Methionine was the signature residue of this site on a DUF1579 domain-containing protein from Hyphomicrobiales, lending its flexible, oily side chain to strands and loops alike. The binder was a helical miniprotein of 94 residues. Nothing here was measured: every structure and every change in affinity is a prediction.

Target sequence: MPEPTAEHRWLERFVGTWTMTGHDGVGSWVETIRSIGGLWVIAEGEGEMGGCGRHTTVMTIGFDPAKGRFLGTFLGSMMTHLWIYEGVLDGDRLVLDTVGPDMSSSGGLKRFQDIIELMPDGSRRLTSLIETDDGTWKTFMEAAYSRA

Starting binder: GLREILEEADETDVEEFVKRFVAEAIEELPEGELKVEDIKEFIEYLADKGYNEEELRDLLSFENLNFDFSSAQFFYFFFLRQRIQPLWREYFSQ

Folding the sequences together gives this model.
Amino acid sequence: MPEPTAEHRWLERFVGTWTMTGHDGVGSWVETIRSIGGLWVIAEGEGEMGGCGRHTTVMTIGFDPAKGRFLGTFLGSMMTHLWIYEGVLDGDRLVLDTVGPDMSSSGGLKRFQDIIELMPDGSRRLTSLIETDDGTWKTFMEAAYSRA
Amino acid sequence: GLREILEEADETDVEEFVKRFVAEAIEELPEGELKVEDIKEFIEYLADKGYNEEELRDLLSFENLNFDFSSAQFFYFFFLRQRIQPLWREYFSQ
Repeated sequence: MPEPTAEHRWLERFVGTWTMTGHDGVGSWVETIRSIGGLWVIAEGEGEMGGCGRHTTVMTIGFDPAKGRFLGTFLGSMMTHLWIYEGVLDGDRLVLDTVGPDMSSSGGLKRFQDIIELMPDGSRRLTSLIETDDGTWKTFMEAAYSRA
Repeated sequence: GLREILEEADETDVEEFVKRFVAEAIEELPEGELKVEDIKEFIEYLADKGYNEEELRDLLSFENLNFDFSSAQFFYFFFLRQRIQPLWREYFSQ
């Protein structure tokens, strides 16, 4: 049986139920995170999106000691692109690299980052960035989650 | 609302106009208040300013749209783009 590393144990800190911090006039978004054998976490998000119906997302995150990298996926009921992550942890800040579409004129894939940070107050923050054509990184989405 | 943003379009720089339209549209979308007519007017305005379909798509890319979404807004933005794209194709196919 594989022995969990410090990185695997860090992921276990996510286990539980989280709510996304506020948007008014619509249902709530709840994310339930479970451990898979102490080596992976799986996060299932679900919520009512007002006039757009009910939706589901799934994120997986693990750590591969042979590579020294975090690995993961993200998918949802509103998209057909499978986001495949590879990342590194610095303190309580996990930077996940991935590639995917942006409605750019080129039609090709762009480099993205999702940054997941555990905050001292027990909340967590998600920041999403895209690499622009000049090689700089632009933030386009920020979210906060609190324990339910 | 969207009517005010559309009425003020000539007084607004194009990037700011697009940002304002997106911001208001993603607020109206969960309430079921986003009207096809307003989306068509948005498209017509930008087409009248000389934007082709590809350039309109670029205006709504994360790279070019200078908008910092919350998580909920981000999902509604996906839904907004799904509403706009078929109307663009229809407009430019004529």

The binder's fifth helix lay against the target's strands, and the loop before it ran alongside target Phe140 and Glu142. Each mutant was made from the best design so far, initially this starting binder, and compared with it.

F74L+F75G+Y76K lowered predicted affinity sharply. These neighbours in the fifth helix had covered a nonpolar stretch of the target: Phe74 lay on Phe140 and Met141, Phe75 on Met49, Thr57 and Met78, and Tyr76 on Met49 and Cys52. The mutant could not be placed reliably. Removing three rings, while adding a charge and a helix-weakening glycine, probably cost too much.

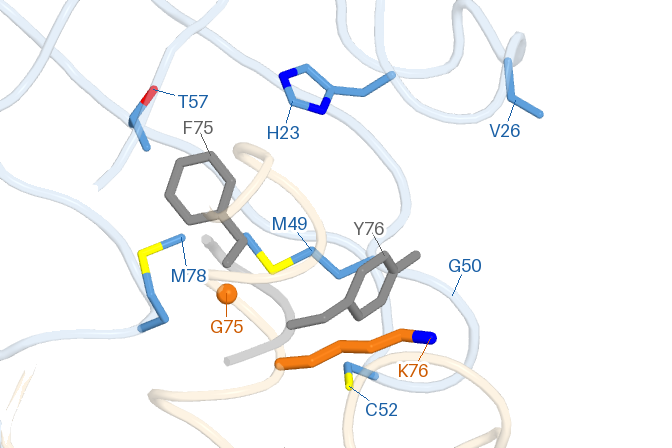
Y76K and F75G near target Met49, Cys52, Thr57 and Met78, with old side chains in gray, new ones in orange and target residues in blue. Dashes in these pictures mark polar contacts in a single prediction; the discussion ignores those that don't recur across predictions.

With L29Y+F67I+F69Y, predicted affinity was also much lower. Binder Leu29 had rested on target Cys52, Phe67 had grazed Phe140, and Phe69 had paired its backbone with Phe140 and Glu142 while touching Met141. No dependable binding geometry emerged, leaving the responsible mutation unclear.

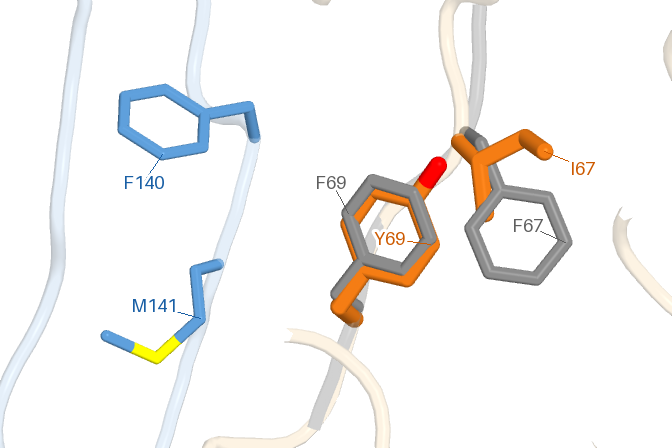
F69Y and F67I beside target Phe140 and Met141.

S71Y raised predicted affinity and became the best design so far. The serine, at the start of the fifth helix, had reached only target Met20, whereas tyrosine also lay against Trp29, Met141 and Ala143. The ring seemed to fill a hydrophobic hollow that serine had left mostly empty.

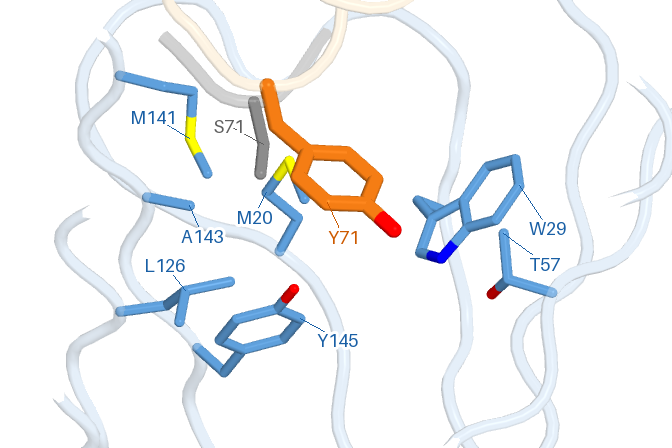
S71Y among target Met20, Trp29, Leu126, Met141 and Ala143.

Predicted affinity fell steeply for E63A+F67Y+F75T. Glu63, in the binder's loop, had formed a salt bridge with target Lys110 and a hydrogen bond to the backbone of Asp133, and alanine held no lasting contact. The binder settled differently, with Tyr67 on target Met103 and Thr75 by Met20, Leu126 and Tyr145, away from Met49 and Met78. Losing a polar anchor and a ring together may have dislodged it.

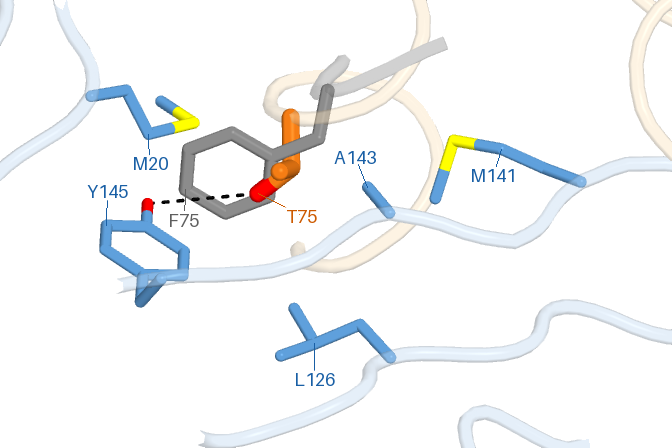
F75T near target Met20, Leu126 and Tyr145, with the two binders superimposed.

F69Y, this time alone, gave much lower predicted affinity. The tyrosine kept the backbone hydrogen bonds to target Phe140 and Glu142 but no longer touched Met141, and binder Asp68 lost its packing on Glu142. These modest shifts hardly explained so large a drop, though the added hydroxyl may have been difficult to accommodate.

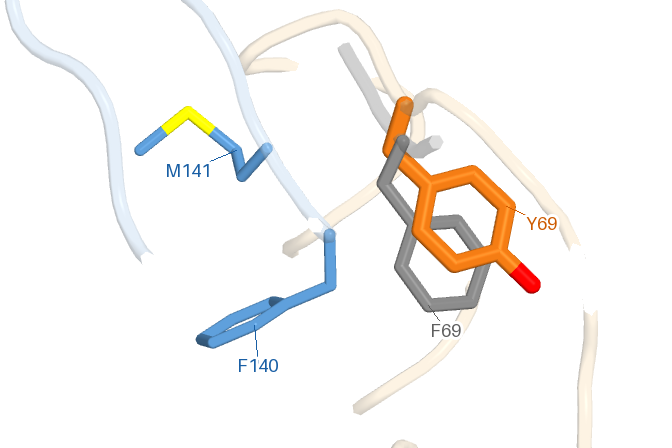
F69Y next to target Phe140 and Met141.

L60T+S70H+F75Y likewise left predicted affinity far lower. In the fourth helix, Thr60 gave up the leucine's contact with target Met103. His70 lay on target His23, where serine had brushed Asp24, Met141 and Glu142, and Tyr75 retained Met49 and Met78. Lost nonpolar contact or a hydroxyl among methionines could have been costly, but the effects were not separable.

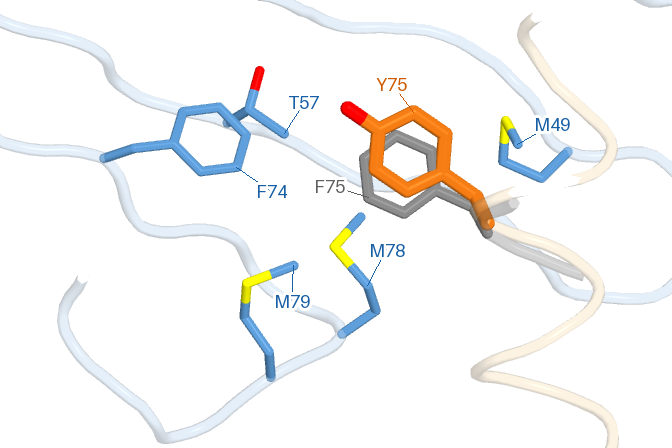
F75Y with target Met49, Thr57 and Met78.

Y71F+F79A+R81L left predicted affinity about the same and was not kept. Phe71 stayed on target Met20 and Trp29, trading Met141 and Ala143 for Met49, and Leu81 touched Met103 as arginine had. Ala79 abandoned most of a patch formed by target Met49, Cys52, His55 and Met78. Binder Phe75 picked up Cys52 and His55, which perhaps compensated.

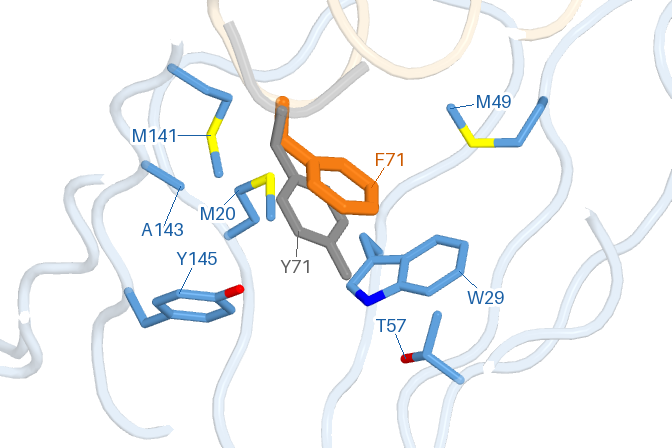
Y71F among target Met20, Trp29, Met49, Met141 and Ala143.

Predicted affinity was higher for L29M+F62L+F74Y, and all three mutations were carried forward. Met29 only skimmed target Cys52. Leu62 preserved the loop's contacts with target Asp102, Ile130 and Phe140 but not Phe112, while Tyr74 remained on Phe140 and Met141. Nearby, binder Phe75 reached target Trp29, and Tyr76 added a hydrogen bond to the backbone of Gly50. The gain may have come from a better-seated fifth helix, although no single mutation could be credited.

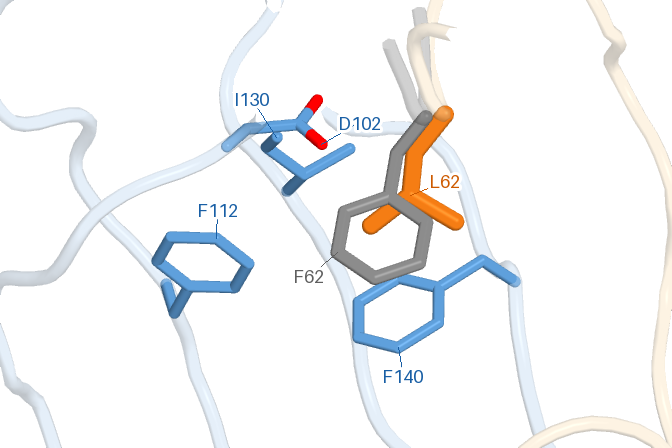
F62L beside target Asp102, Phe112, Ile130 and Phe140.

A72L made no real difference to predicted affinity and was set aside. Alanine, early in the fifth helix, had touched target Asp24, while leucine reached Trp29 and Met49 instead. The extra nonpolar contact brought no evident benefit.

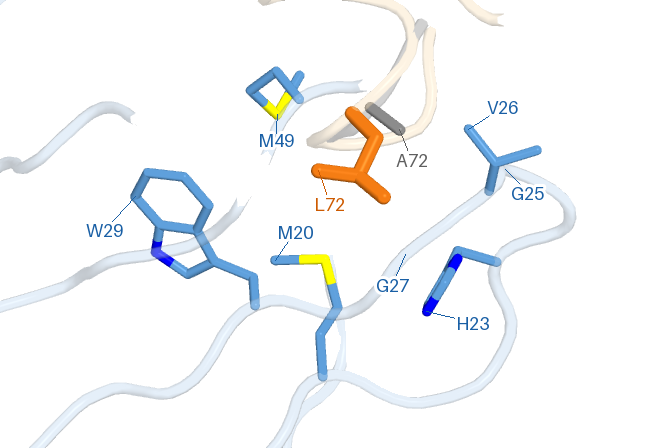
A72L near target Met20, Trp29 and Met49.

With P30A, predicted affinity was essentially unchanged, so proline stayed. This residue of the second helix had lightly touched target Gly50 and Gly51. Alanine made a backbone hydrogen bond with Gly51, but a bond at the rim, competing with water, was probably worth little.

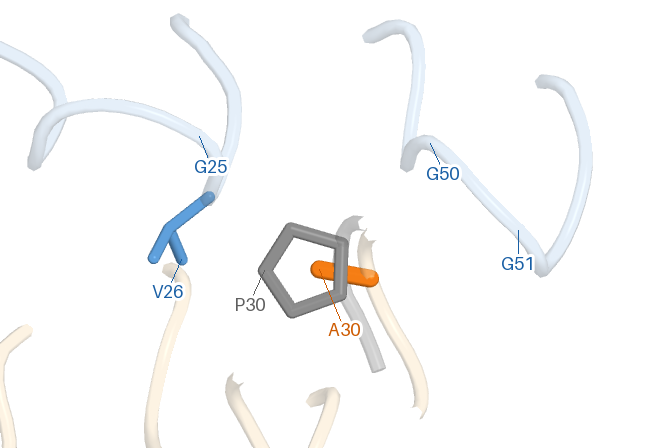
P30A by target Gly50 and Gly51.

E31K also held predicted affinity level and was not adopted. Neither glutamate nor lysine at this position in the second helix engaged the target persistently, which fitted the indifference to a reversed charge.

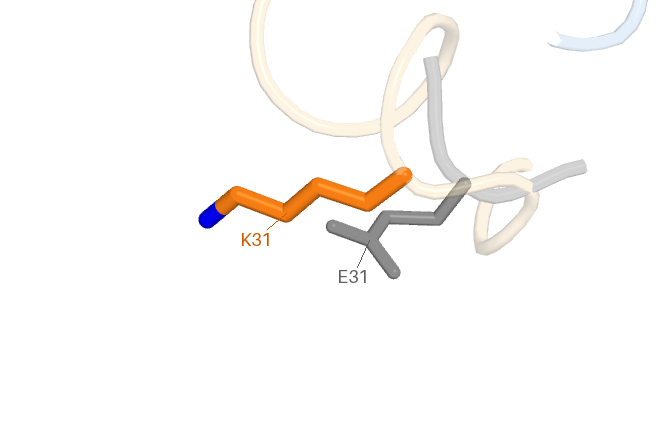
E31K, with no target residue near enough to be shown.

I5V+D68V+F78I gave higher predicted affinity and took over as the best design so far. Position 5, in the first helix, stayed clear of the target, and binder Ile78 lay on target Met78 as phenylalanine had. In the loop, Asp68 had sat against the like charge of target Glu142, whereas valine packed on Thr139, Met141 and Glu142. Exchanging repulsion for nonpolar contact was a plausible explanation, though D68V was never tested alone. Binder Tyr71 also reached target Leu126.

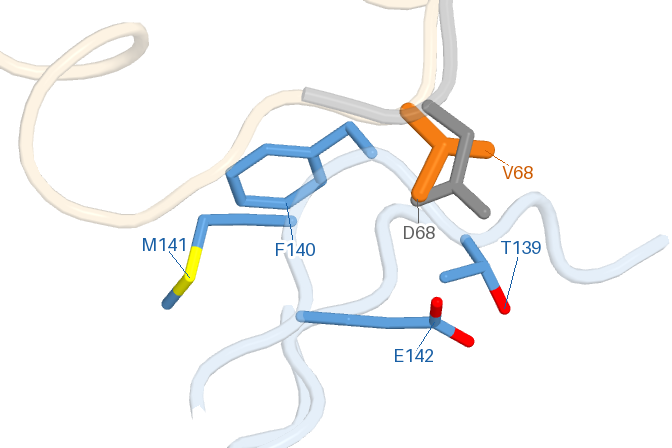
D68V against target Thr139, Met141 and Glu142.

L62N alone lowered predicted affinity greatly. Leucine had tucked against target Asp102, Ile130 and Phe140, and with asparagine no trustworthy complex was obtained. The side chains are similar in size, so polarity was the likely problem: an amide would shed water here and find few partners on the nonpolar surface.

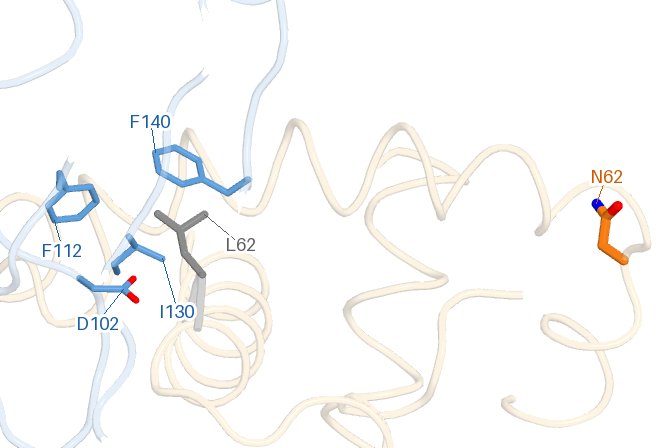
L62N overlaid on the earlier complex, near target Asp102, Phe112, Ile130 and Phe140.

For R57G+L60I+R81E, predicted affinity was far lower. Both binder arginines had lain against target Met103, which Leu60 just reached, and Arg81 had formed a salt bridge with Asp102. The mutant's placement was uncertain. Glutamate may have repelled Asp102, and glycine may have loosened the fourth helix. Since leucine had been tolerated at position 81 in an earlier combination, arginine itself did not appear essential.

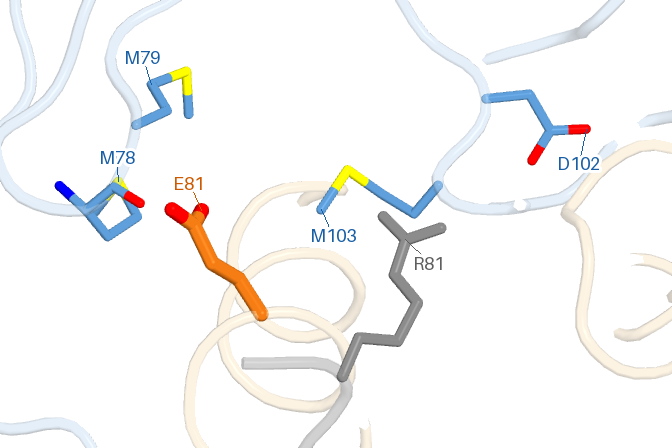
R81E near target Asp102 and Met103.

E55D barely moved predicted affinity and was dropped. It shortened a side chain of the fourth helix without changing its charge, and neither version had a stable partner on the target.

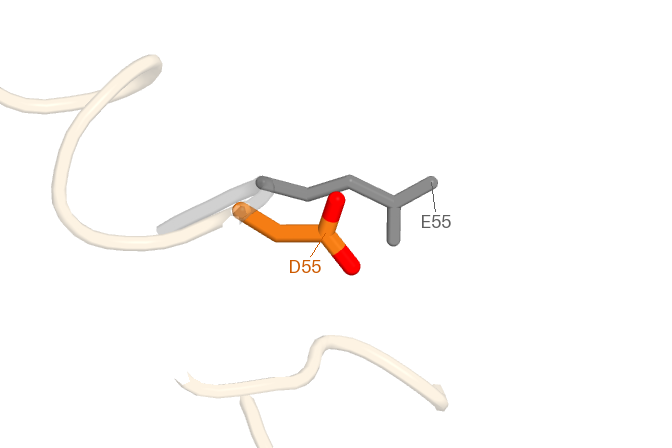
E55D, with no target residue within drawing range.

L62D+V68N+Y71R brought a large fall in predicted affinity. Asp62 lost target Ile130 and Phe140 and placed its charge beside Asp102. Asn68 hydrogen-bonded to target Glu142 but let go of Thr139 and Met141. Arg71 kept much of the tyrosine's packing and bonded to target Tyr145, yet lost Trp29. The new hydrogen bonds apparently could not repay putting polar groups on oily surfaces, consistent with L62N.

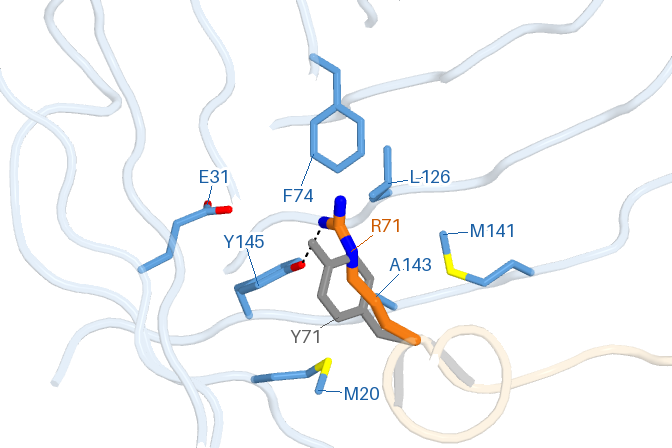
Y71R among target Met20, Leu126, Met141, Ala143 and Tyr145.

A72L, repeated on the current best design so far, made predicted affinity much lower. Ala72 now both touched target Asp24 and hydrogen-bonded to it through its backbone, and the leucine mutant found no convincing position. The same mutation had been neutral before I5V+D68V+F78I, so the interface may since have closed up around the alanine.

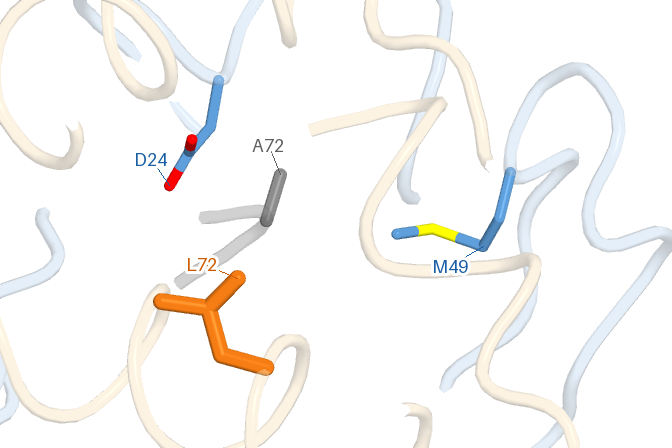
A72L overlaid on the earlier complex, beside target Asp24 and Met49.

Predicted affinity dropped heavily with E63K+V68Q+Y76F. Lys63 lost the glutamate's hold on target Lys110 and Asp133, and Phe76 lacked the hydroxyl that had presumably bonded to the backbone of target Met49 and Gly50. The binder shifted, taking Gln68 to target Thr80, His81 and Pro101, and Phe76 to His23 and Met141. Both mutants that replaced Glu63 changed the binding geometry, suggesting that it helped position the loop, though each carried other mutations.

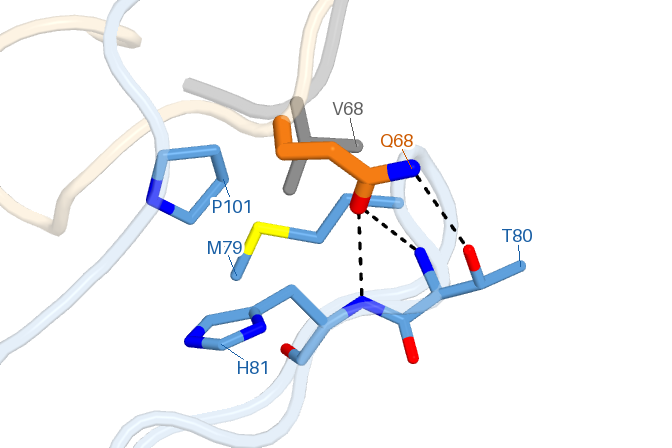
V68Q near target Thr80, His81 and Pro101, with the two binders superimposed.

The best design overall carried I5V+L29M+F62L+D68V+S71Y+F74Y+F78I. Its predicted affinity was far higher than that of the starting binder, and its interface was modelled with confidence.

Final binder: GLREVLEEADETDVEEFVKRFVAEAIEEMPEGELKVEDIKEFIEYLADKGYNEEELRDLLSLENLNFVFSYAQYFYFIFLRQRIQPLWREYFSQ

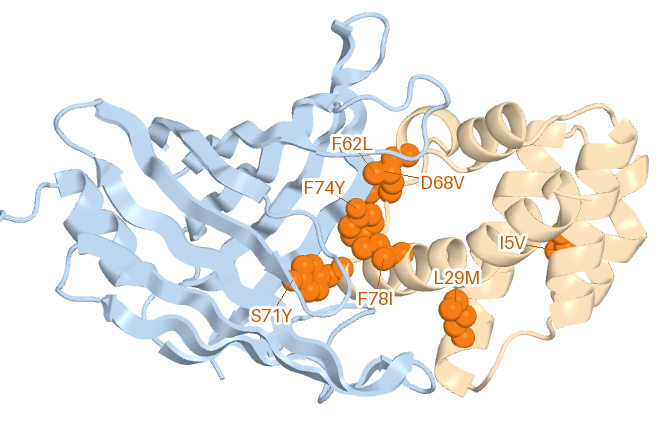
The whole final complex, with the target in pale blue, the binder in pale orange and side chains changed from the start as orange spheres.

The predictions favored a binder that covered the methionine-rich strands with nonpolar side chains and pinned the edges with polar bonds. The clearest preferences, each from a single mutation, were tyrosine over serine at binder position 71, in the hollow around target Met20 and Trp29; leucine over asparagine at 62, against target Ile130 and Phe140; and phenylalanine over tyrosine at 69, where the backbone paired with the target's strand. Alanine was the safer choice at 72.

Evidence from combined mutations favored aromatic rings at binder positions 74 to 76, with phenylalanine at 75 and tyrosine at 76, and valine at 68 beside target Glu142. It also favored keeping binder Glu63 opposite target Lys110, and binder Arg57 and Arg81 around target Met103 and Asp102. The changes tried at binder positions 30, 31 and 55 mattered little. The predictions argued against polar side chains on the nonpolar patches, acids facing target Asp102 or Glu142, glycine in the contacting helices, and extra bulk where the fit was already close.